The target is a PqqD family protein from Phocaeicola.

Target sequence: MKNDKIRPKNGLQLRKIGDRYMIVDSVDGATNLCDVYSLNRTAARIWEYIGENASTFDELAGWLCDTYAVEKETLTRDLERLLVQWETEGLITLIPNG

Starting minibinder sequence: PEFLEFVKPTSLTDLFAYMVKFRADLDTQTTSGSEEELDEEEEEIYEDLMELLDEILKNRSEEEKEKIKKEFKKILKKQ

Every structure and binding outcome here is a prediction from a modeled interface, with nothing measured.

## Leu15Ala

Leu15, in the binder's first helix, only grazes target Met22 and Val36. Against the starting design, our initial baseline, the Leu15Ala variant roughly ties on predicted affinity. Alanine grazes the same residues, suggesting that the longer side chain adds little here. The baseline keeps its leucine.

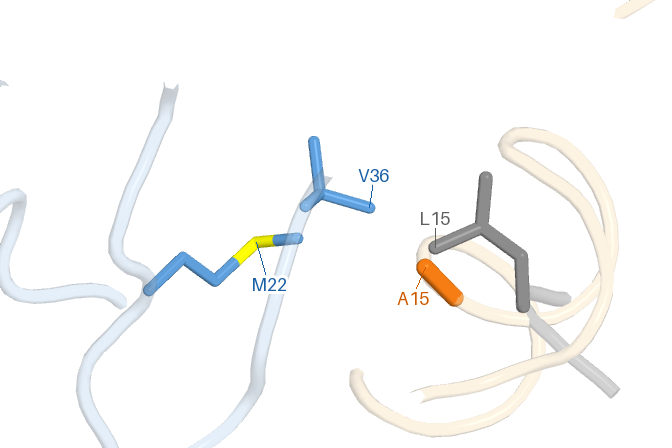
Leu15Ala beside target Met22 and Val36, with the old side chain gray, the new one orange and the target's residues blue. Throughout, dashed lines are the polar contacts of just the one model drawn; the text follows the consensus of the predictions, so the two can differ.

## Glu2Thr

Glu2, in the binder's opening loop, makes a backbone hydrogen bond to target Asn40. If Glu2Thr were made, binding would probably be compromised. The variant cannot be placed on the target with confidence, so there are no reliable contacts to explain why.

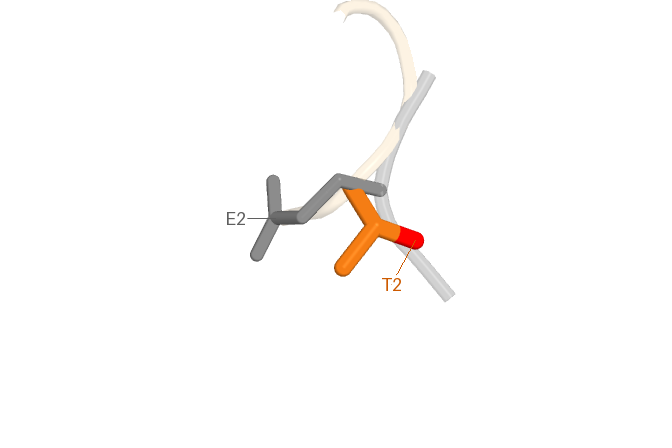
Glu2Thr, with no target residue close enough to draw.

## Phe3Asn

Binder Phe3 rests against target Thr42, Tyr68 and Val70 and makes a backbone hydrogen bond to target Asn40. As a result of Phe3Asn, predicted affinity decreases. The binding geometry is again uncertain, though a small polar amide is plausibly a poor replacement for a ring on this largely nonpolar patch.

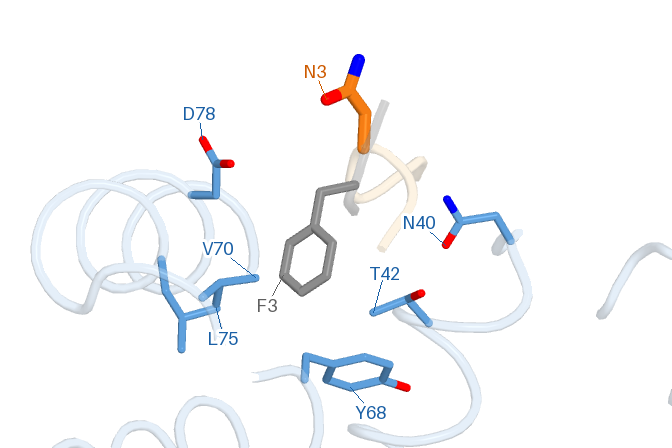
Phe3Asn with target residues including Asn40, Thr42, Tyr68 and Val70.

## Pro9Phe

Pro9, in the binder's strand, just brushes target Val36 and Tyr37. Predicted binding strength for the Pro9Phe variant is higher than for the baseline.

Phe9 lies against target Met22, Val36, Tyr37 and Ser38 and forms a backbone-to-backbone hydrogen bond with Val36. Proline has no amide hydrogen to donate, so the substitution likely improves strand pairing while adding nonpolar contact. Binder Leu15 and Tyr18 also gain packing on the target. This variant becomes the baseline.

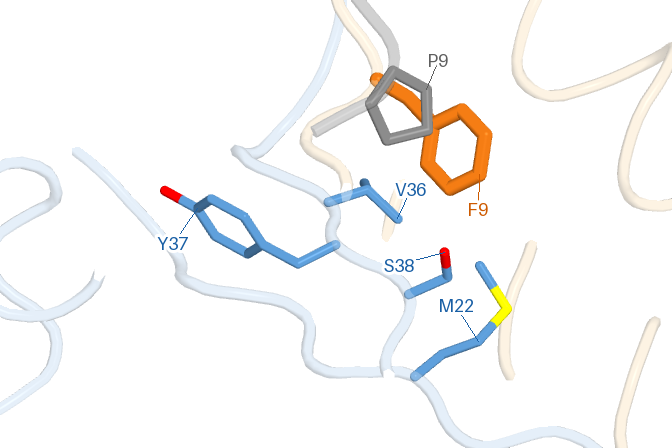
Pro9Phe with target Met22, Val36, Tyr37 and Ser38.

## Phe9Trp

Phe9Trp puts a larger ring where the binder now meets target Met22, Val36, Tyr37 and Ser38. The substitution compromises predicted affinity. Trp9 keeps the backbone bond but loses target Tyr37, and binder Leu15, Tyr18 and Phe22 each give up some packing. The indole may be too bulky for its neighbors to sit well.

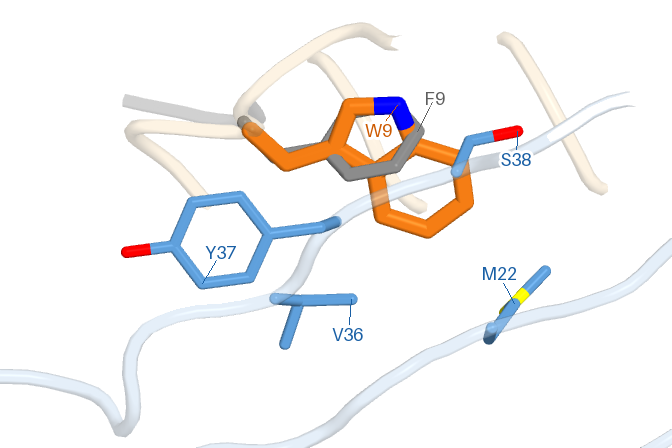
Phe9Trp with target Met22, Val36, Tyr37 and Ser38.

## Tyr18Trp and Leu57Asp

Binder Tyr18, in the first helix, contacts target Arg20, Met22 and Ser38, while Leu57, in the second, has no lasting target contact. Against the baseline, the variant with Tyr18Trp and Leu57Asp loses on predicted affinity.

Trp18 retains only target Arg20, and Asp57 skims target Leu33. Binder Phe9, Leu12 and Leu15 lose packing too. Either the bigger ring or the new charge could be responsible.

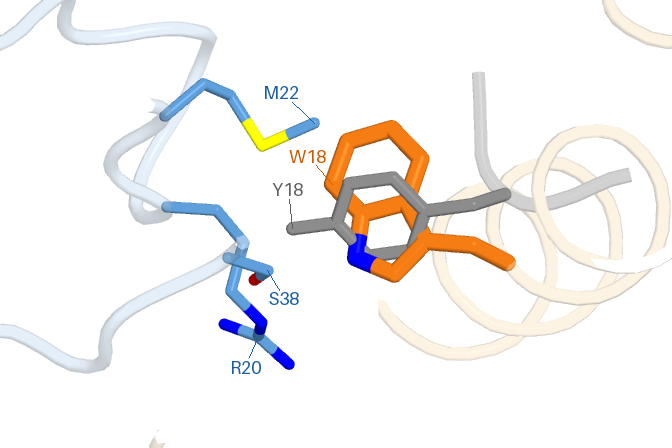
Tyr18Trp with target Arg20, Met22 and Ser38.

## Pro1Ser

Pro1, the binder's first residue, makes no consistent contact with the target. With Pro1Ser, binding is predicted to improve. Ser1 stays clear as well, and binder Leu15 even loses its packing on target Val36, so the contacts do not explain the gain. Serine is carried into the new baseline.

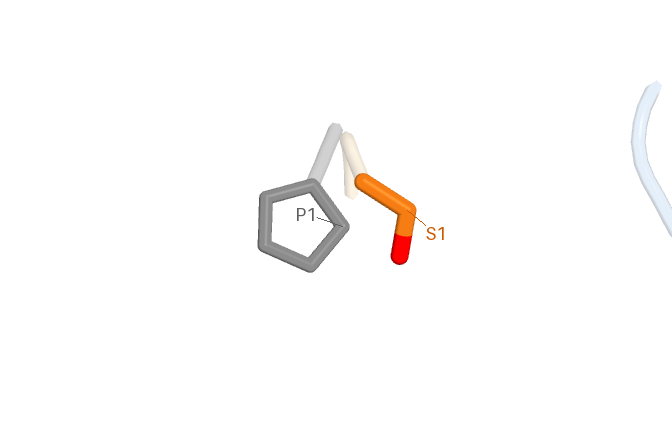
Pro1Ser, with no target residue near enough to show.

## Asp39Ser

Asp39 sits in a binder loop without engaging the target. After Asp39Ser, predicted affinity holds about steady. Serine does not engage it either, and the charge here seems to matter little. The baseline is unchanged.

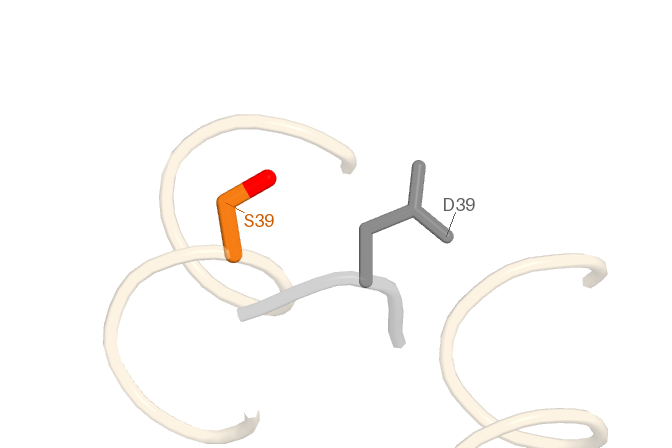
Asp39Ser, with no target residue within drawing range.

## Lys8Leu and Phe9Val

Binder Lys8 leans on target Tyr37 and forms a salt bridge with Glu89, while binder Phe9 covers target Met22, Val36, Tyr37 and Ser38. With Lys8Leu and Phe9Val together, predicted binding strength is far lower than for the baseline.

Leu8 keeps target Tyr37 but cannot pair with the glutamate. Val9 keeps only its backbone bond and packing with target Val36. Losing the charge pair and losing the ring could both contribute, and this variant cannot separate them.

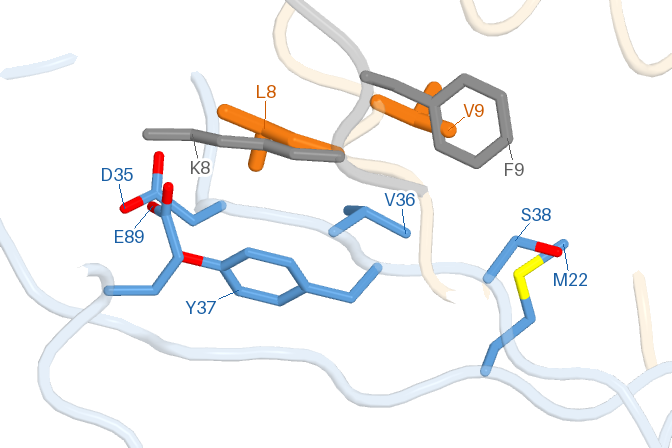
Lys8Leu and Phe9Val with target Met22, Asp35, Val36, Tyr37, Ser38 and Glu89.

## Glu5Asp

Binder Glu5 packs against target Asn40 and holds it through backbone hydrogen bonds. Shortening it with Glu5Asp compromises predicted affinity.

Asp5 preserves those contacts and adds a salt bridge to target Arg20, but binder Asp25 loses its own bridge to that arginine. The new charge pair may simply displace an existing one.

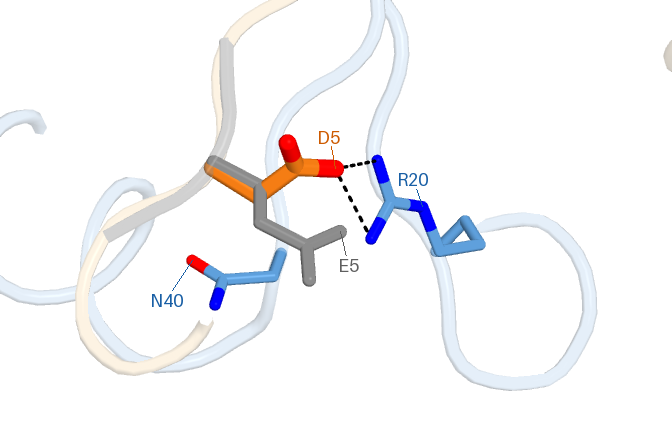
Glu5Asp with target Arg20 and Asn40.

## Leu12Val

Leu12, in the binder's first helix, rests on target Leu33. Against the baseline, the Leu12Val variant loses on predicted affinity. Val12 still reaches Leu33, but binder Phe9, Tyr18 and Ile56 each shed a packing contact, although Tyr18 gains a hydrogen bond to target Ser38. A shorter, beta-branched residue, less suited to a helix, may unsettle the surrounding surface.

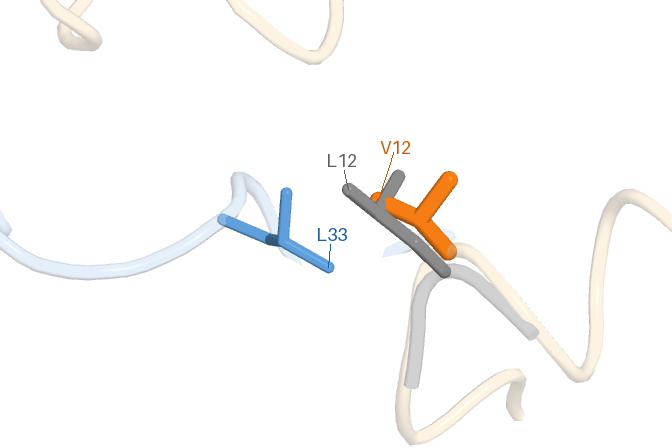
Leu12Val beside target Leu33.

## Phe6His

Phe6, in the binder's strand, nestles among target Tyr37, Leu39, Leu82, Gln85, Trp86, Glu89 and Leu91. If Phe6His were made, binding would probably be weakened.

His6 gains hydrogen bonds to target Trp86 and Glu89 but loses Leu39 and Leu91, and binder Lys8 lets go of Glu89. The polar bonds apparently do not repay the lost hydrophobic packing and salt bridge.

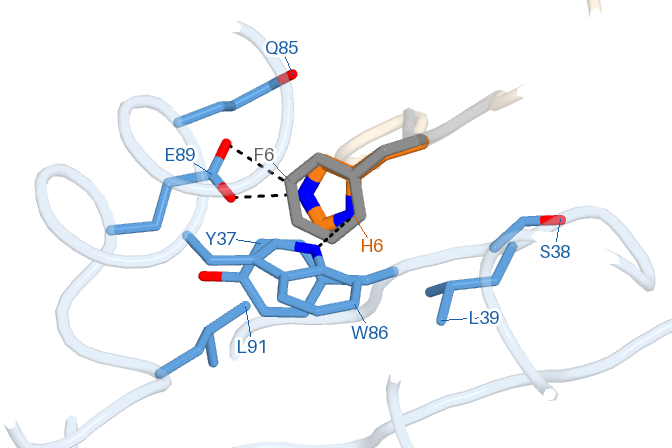
Phe6His with target residues including Tyr37, Leu39, Trp86, Glu89 and Leu91.

## Leu57Tyr

Binder Leu57 has no regular partner on the target. As a result of Leu57Tyr, predicted affinity decreases sharply. Tyr57 finds no partner either, yet binder Phe9 loses target Tyr37, and binder Tyr18 loses target Arg20 and Met22. The effect looks indirect, perhaps because leucine supports the binder's own packing.

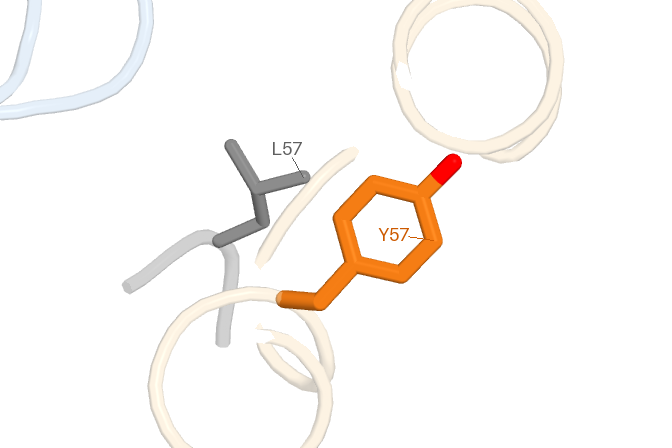
Leu57Tyr, with the old binder laid onto the new pose and no target residue close enough to draw.

## Phe9Leu

Phe9Leu swaps the binder's ring over target Met22, Val36, Tyr37 and Ser38 for an aliphatic side chain. Predicted binding strength is lower than for the baseline.

Leu9 keeps the backbone bond but packs only on target Val36, as valine did. Since tryptophan also kept that bond and fared worse, strand pairing alone seems insufficient. Phenylalanine's size and shape likely matter too.

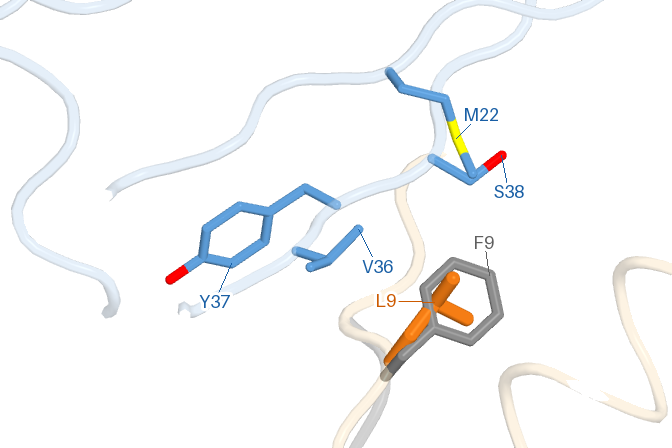
Phe9Leu with target Met22, Val36, Tyr37 and Ser38.

## Tyr18Phe and Leu26Phe

Binder Tyr18 touches target Arg20, Met22 and Ser38, whereas Leu26, in the same helix, has no steady contact. Together, Tyr18Phe and Leu26Phe leave predicted affinity about the same.

Phe18 keeps the tyrosine's packing, and Phe26 stays off the target. The hydroxyl looks dispensable, though the two substitutions could be offsetting each other. Neither is adopted from this variant.

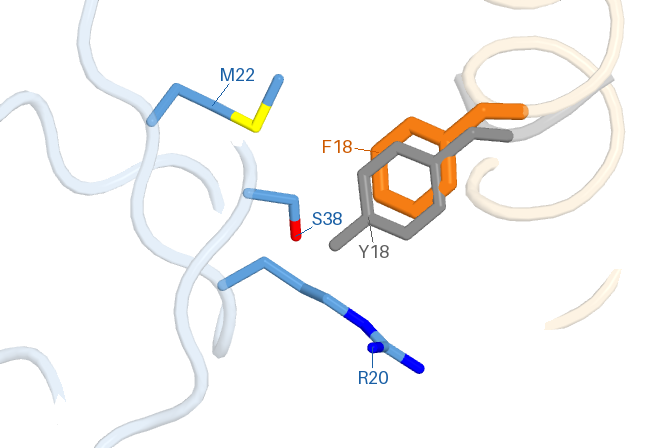
Tyr18Phe with target Arg20, Met22 and Ser38.

## Phe3Leu and Phe6Gly

Binder Phe3 covers target Thr42, Tyr68 and Val70, and binder Phe6 fills the site around target Leu39, Trp86 and Leu91. Against the baseline, the variant with Phe3Leu and Phe6Gly loses heavily on predicted affinity.

The binder shifts on the target. Leu3 moves to target Leu82, and Gly6 hardly reaches target Val36 and Tyr37. Binder Leu4 loses target Thr42 and Ile46, and binder Glu5 loses its backbone pairing with target Asn40. The rings probably anchor this segment, though their separate shares are unknown.

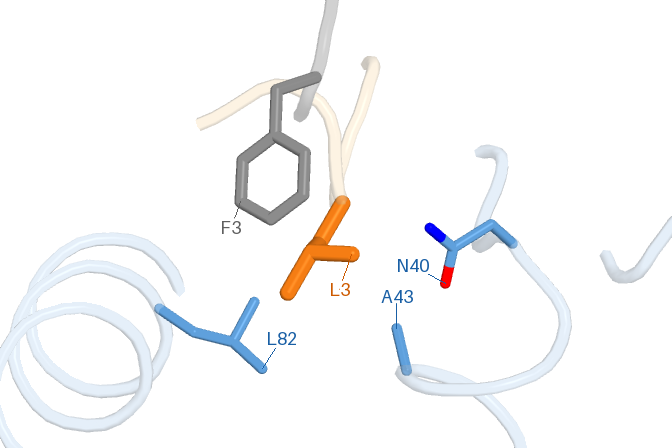
Phe3Leu with target Asn40, Ala43 and Leu82, the old binder laid onto the new pose.

## Leu26Phe and Ile56Val

Binder Leu26 does not engage the target, while Ile56, in the second helix, packs against target Val24, Leu33 and Val36 and pairs its backbone with Cys34. With Leu26Phe and Ile56Val, binding is predicted to improve.

Val56 preserves these contacts, and Phe26 adds none. Binder Leu15 regains target Val36, and binder Asn59 hydrogen bonds to the backbone of target Thr31. The binder may be seated a little differently, but neither substitution is tested alone, so neither gets the credit. Both enter the baseline.

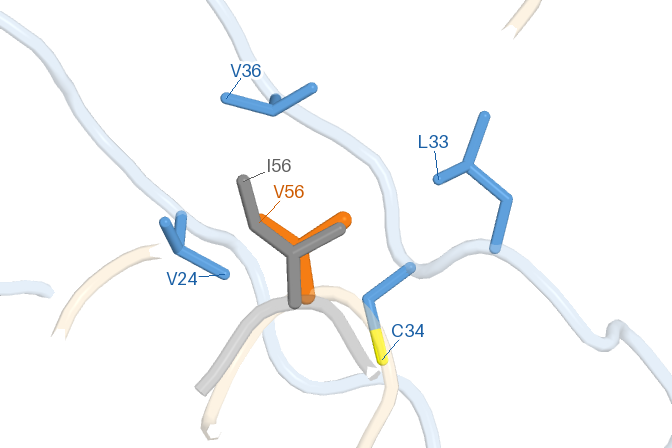
Ile56Val with target Val24, Leu33, Cys34 and Val36.

## Glu5Asp and Phe6Met

Binder Glu5 holds target Asn40, next to Phe6 in its largely hydrophobic site. As a result of Glu5Asp and Phe6Met, predicted affinity falls steeply.

Asp5 again takes target Arg20 from binder Asp25. Met6 keeps much of the ring's packing but misses target Leu82 and Glu89. A flexible chain may fill the site less well, but aspartate has already proved unfavorable in the predictions, so methionine cannot be singled out.

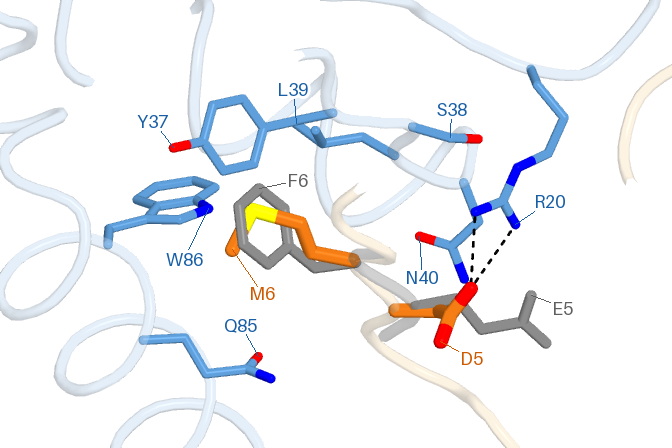
Glu5Asp and Phe6Met with target residues including Arg20, Tyr37, Leu39, Asn40 and Trp86.

## Glu5Asp on the updated baseline

Here Glu5Asp is made alone, again at the binder's contact with target Asn40. Predicted binding strength is far lower than for the baseline.

Asp5 keeps Asn40 and bridges to target Arg20. This time binder Tyr18 loses target Arg20 and Met22, and binder Lys8 loses its salt bridge to target Asp35. Every Asp5 variant engages the arginine and loses other contacts around it, suggesting that the new bridge disrupts more than it adds. This large drop also leaves the cost of Phe6Met unresolved.

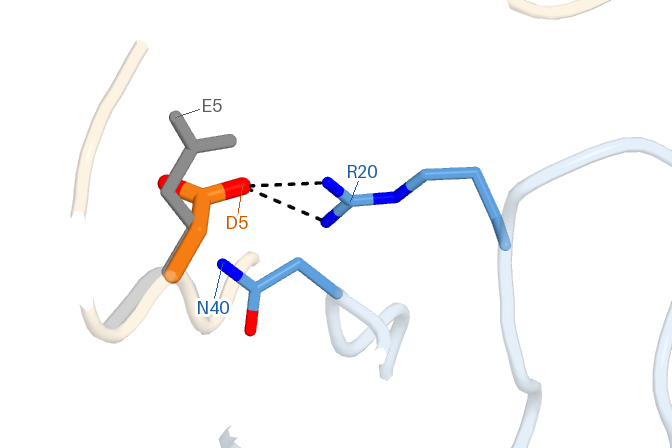
Glu5Asp on the updated baseline, with target Arg20 and Asn40.

## What this target wants

The best design carries Pro1Ser, Pro9Phe, Leu26Phe and Ile56Val. Its modeled interface is confident, and it is predicted to bind far better than the starting design.

Final sequence: SEFLEFVKFTSLTDLFAYMVKFRADFDTQTTSGSEEELDEEEEEIYEDLMELLDEVLKNRSEEEKEKIKKEFKKILKKQ

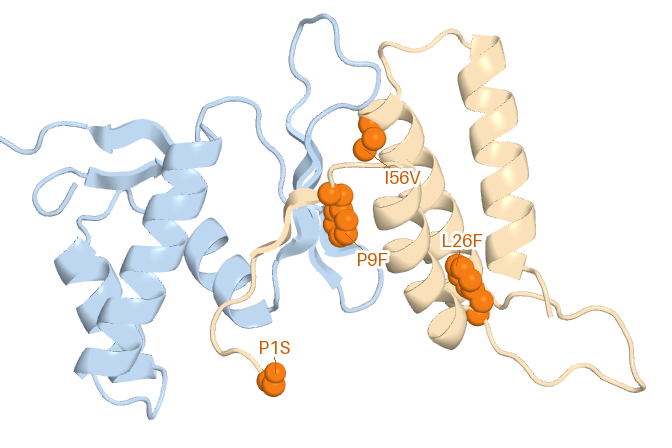
The final complex, with the target pale blue, the binder pale orange and the side chains that differ from the start as orange spheres.

The predictions favor a binder whose backbone pairs with target Val36, Ser38 and Asn40, through binder positions 9, 7 and 5. Phenylalanine is preferred at position 3 against target Tyr68 and Val70, at 6 beside target Leu39 and Trp86, and at 9 over target Met22 and Val36. Binder Leu4 adds nonpolar packing, and binder Lys8 complements target Asp35 and Glu89.

In the binder's helices, the predictions favor leucine at 12 against target Leu33 and accept tyrosine or phenylalanine at 18 against target Arg20 and Met22. A branched nonpolar residue at 56 suits target Val24, Leu33 and Val36. Binder Ser1 and Leu57 are worth keeping despite having no steady target contact.

They argue against polar replacements for the binder's rings at 3 and 6, proline, leucine or tryptophan at 9, threonine at 2, valine at 12 and tyrosine at 57. Position 5 is better left as glutamate, since aspartate lowers predicted affinity each time despite its new salt bridge.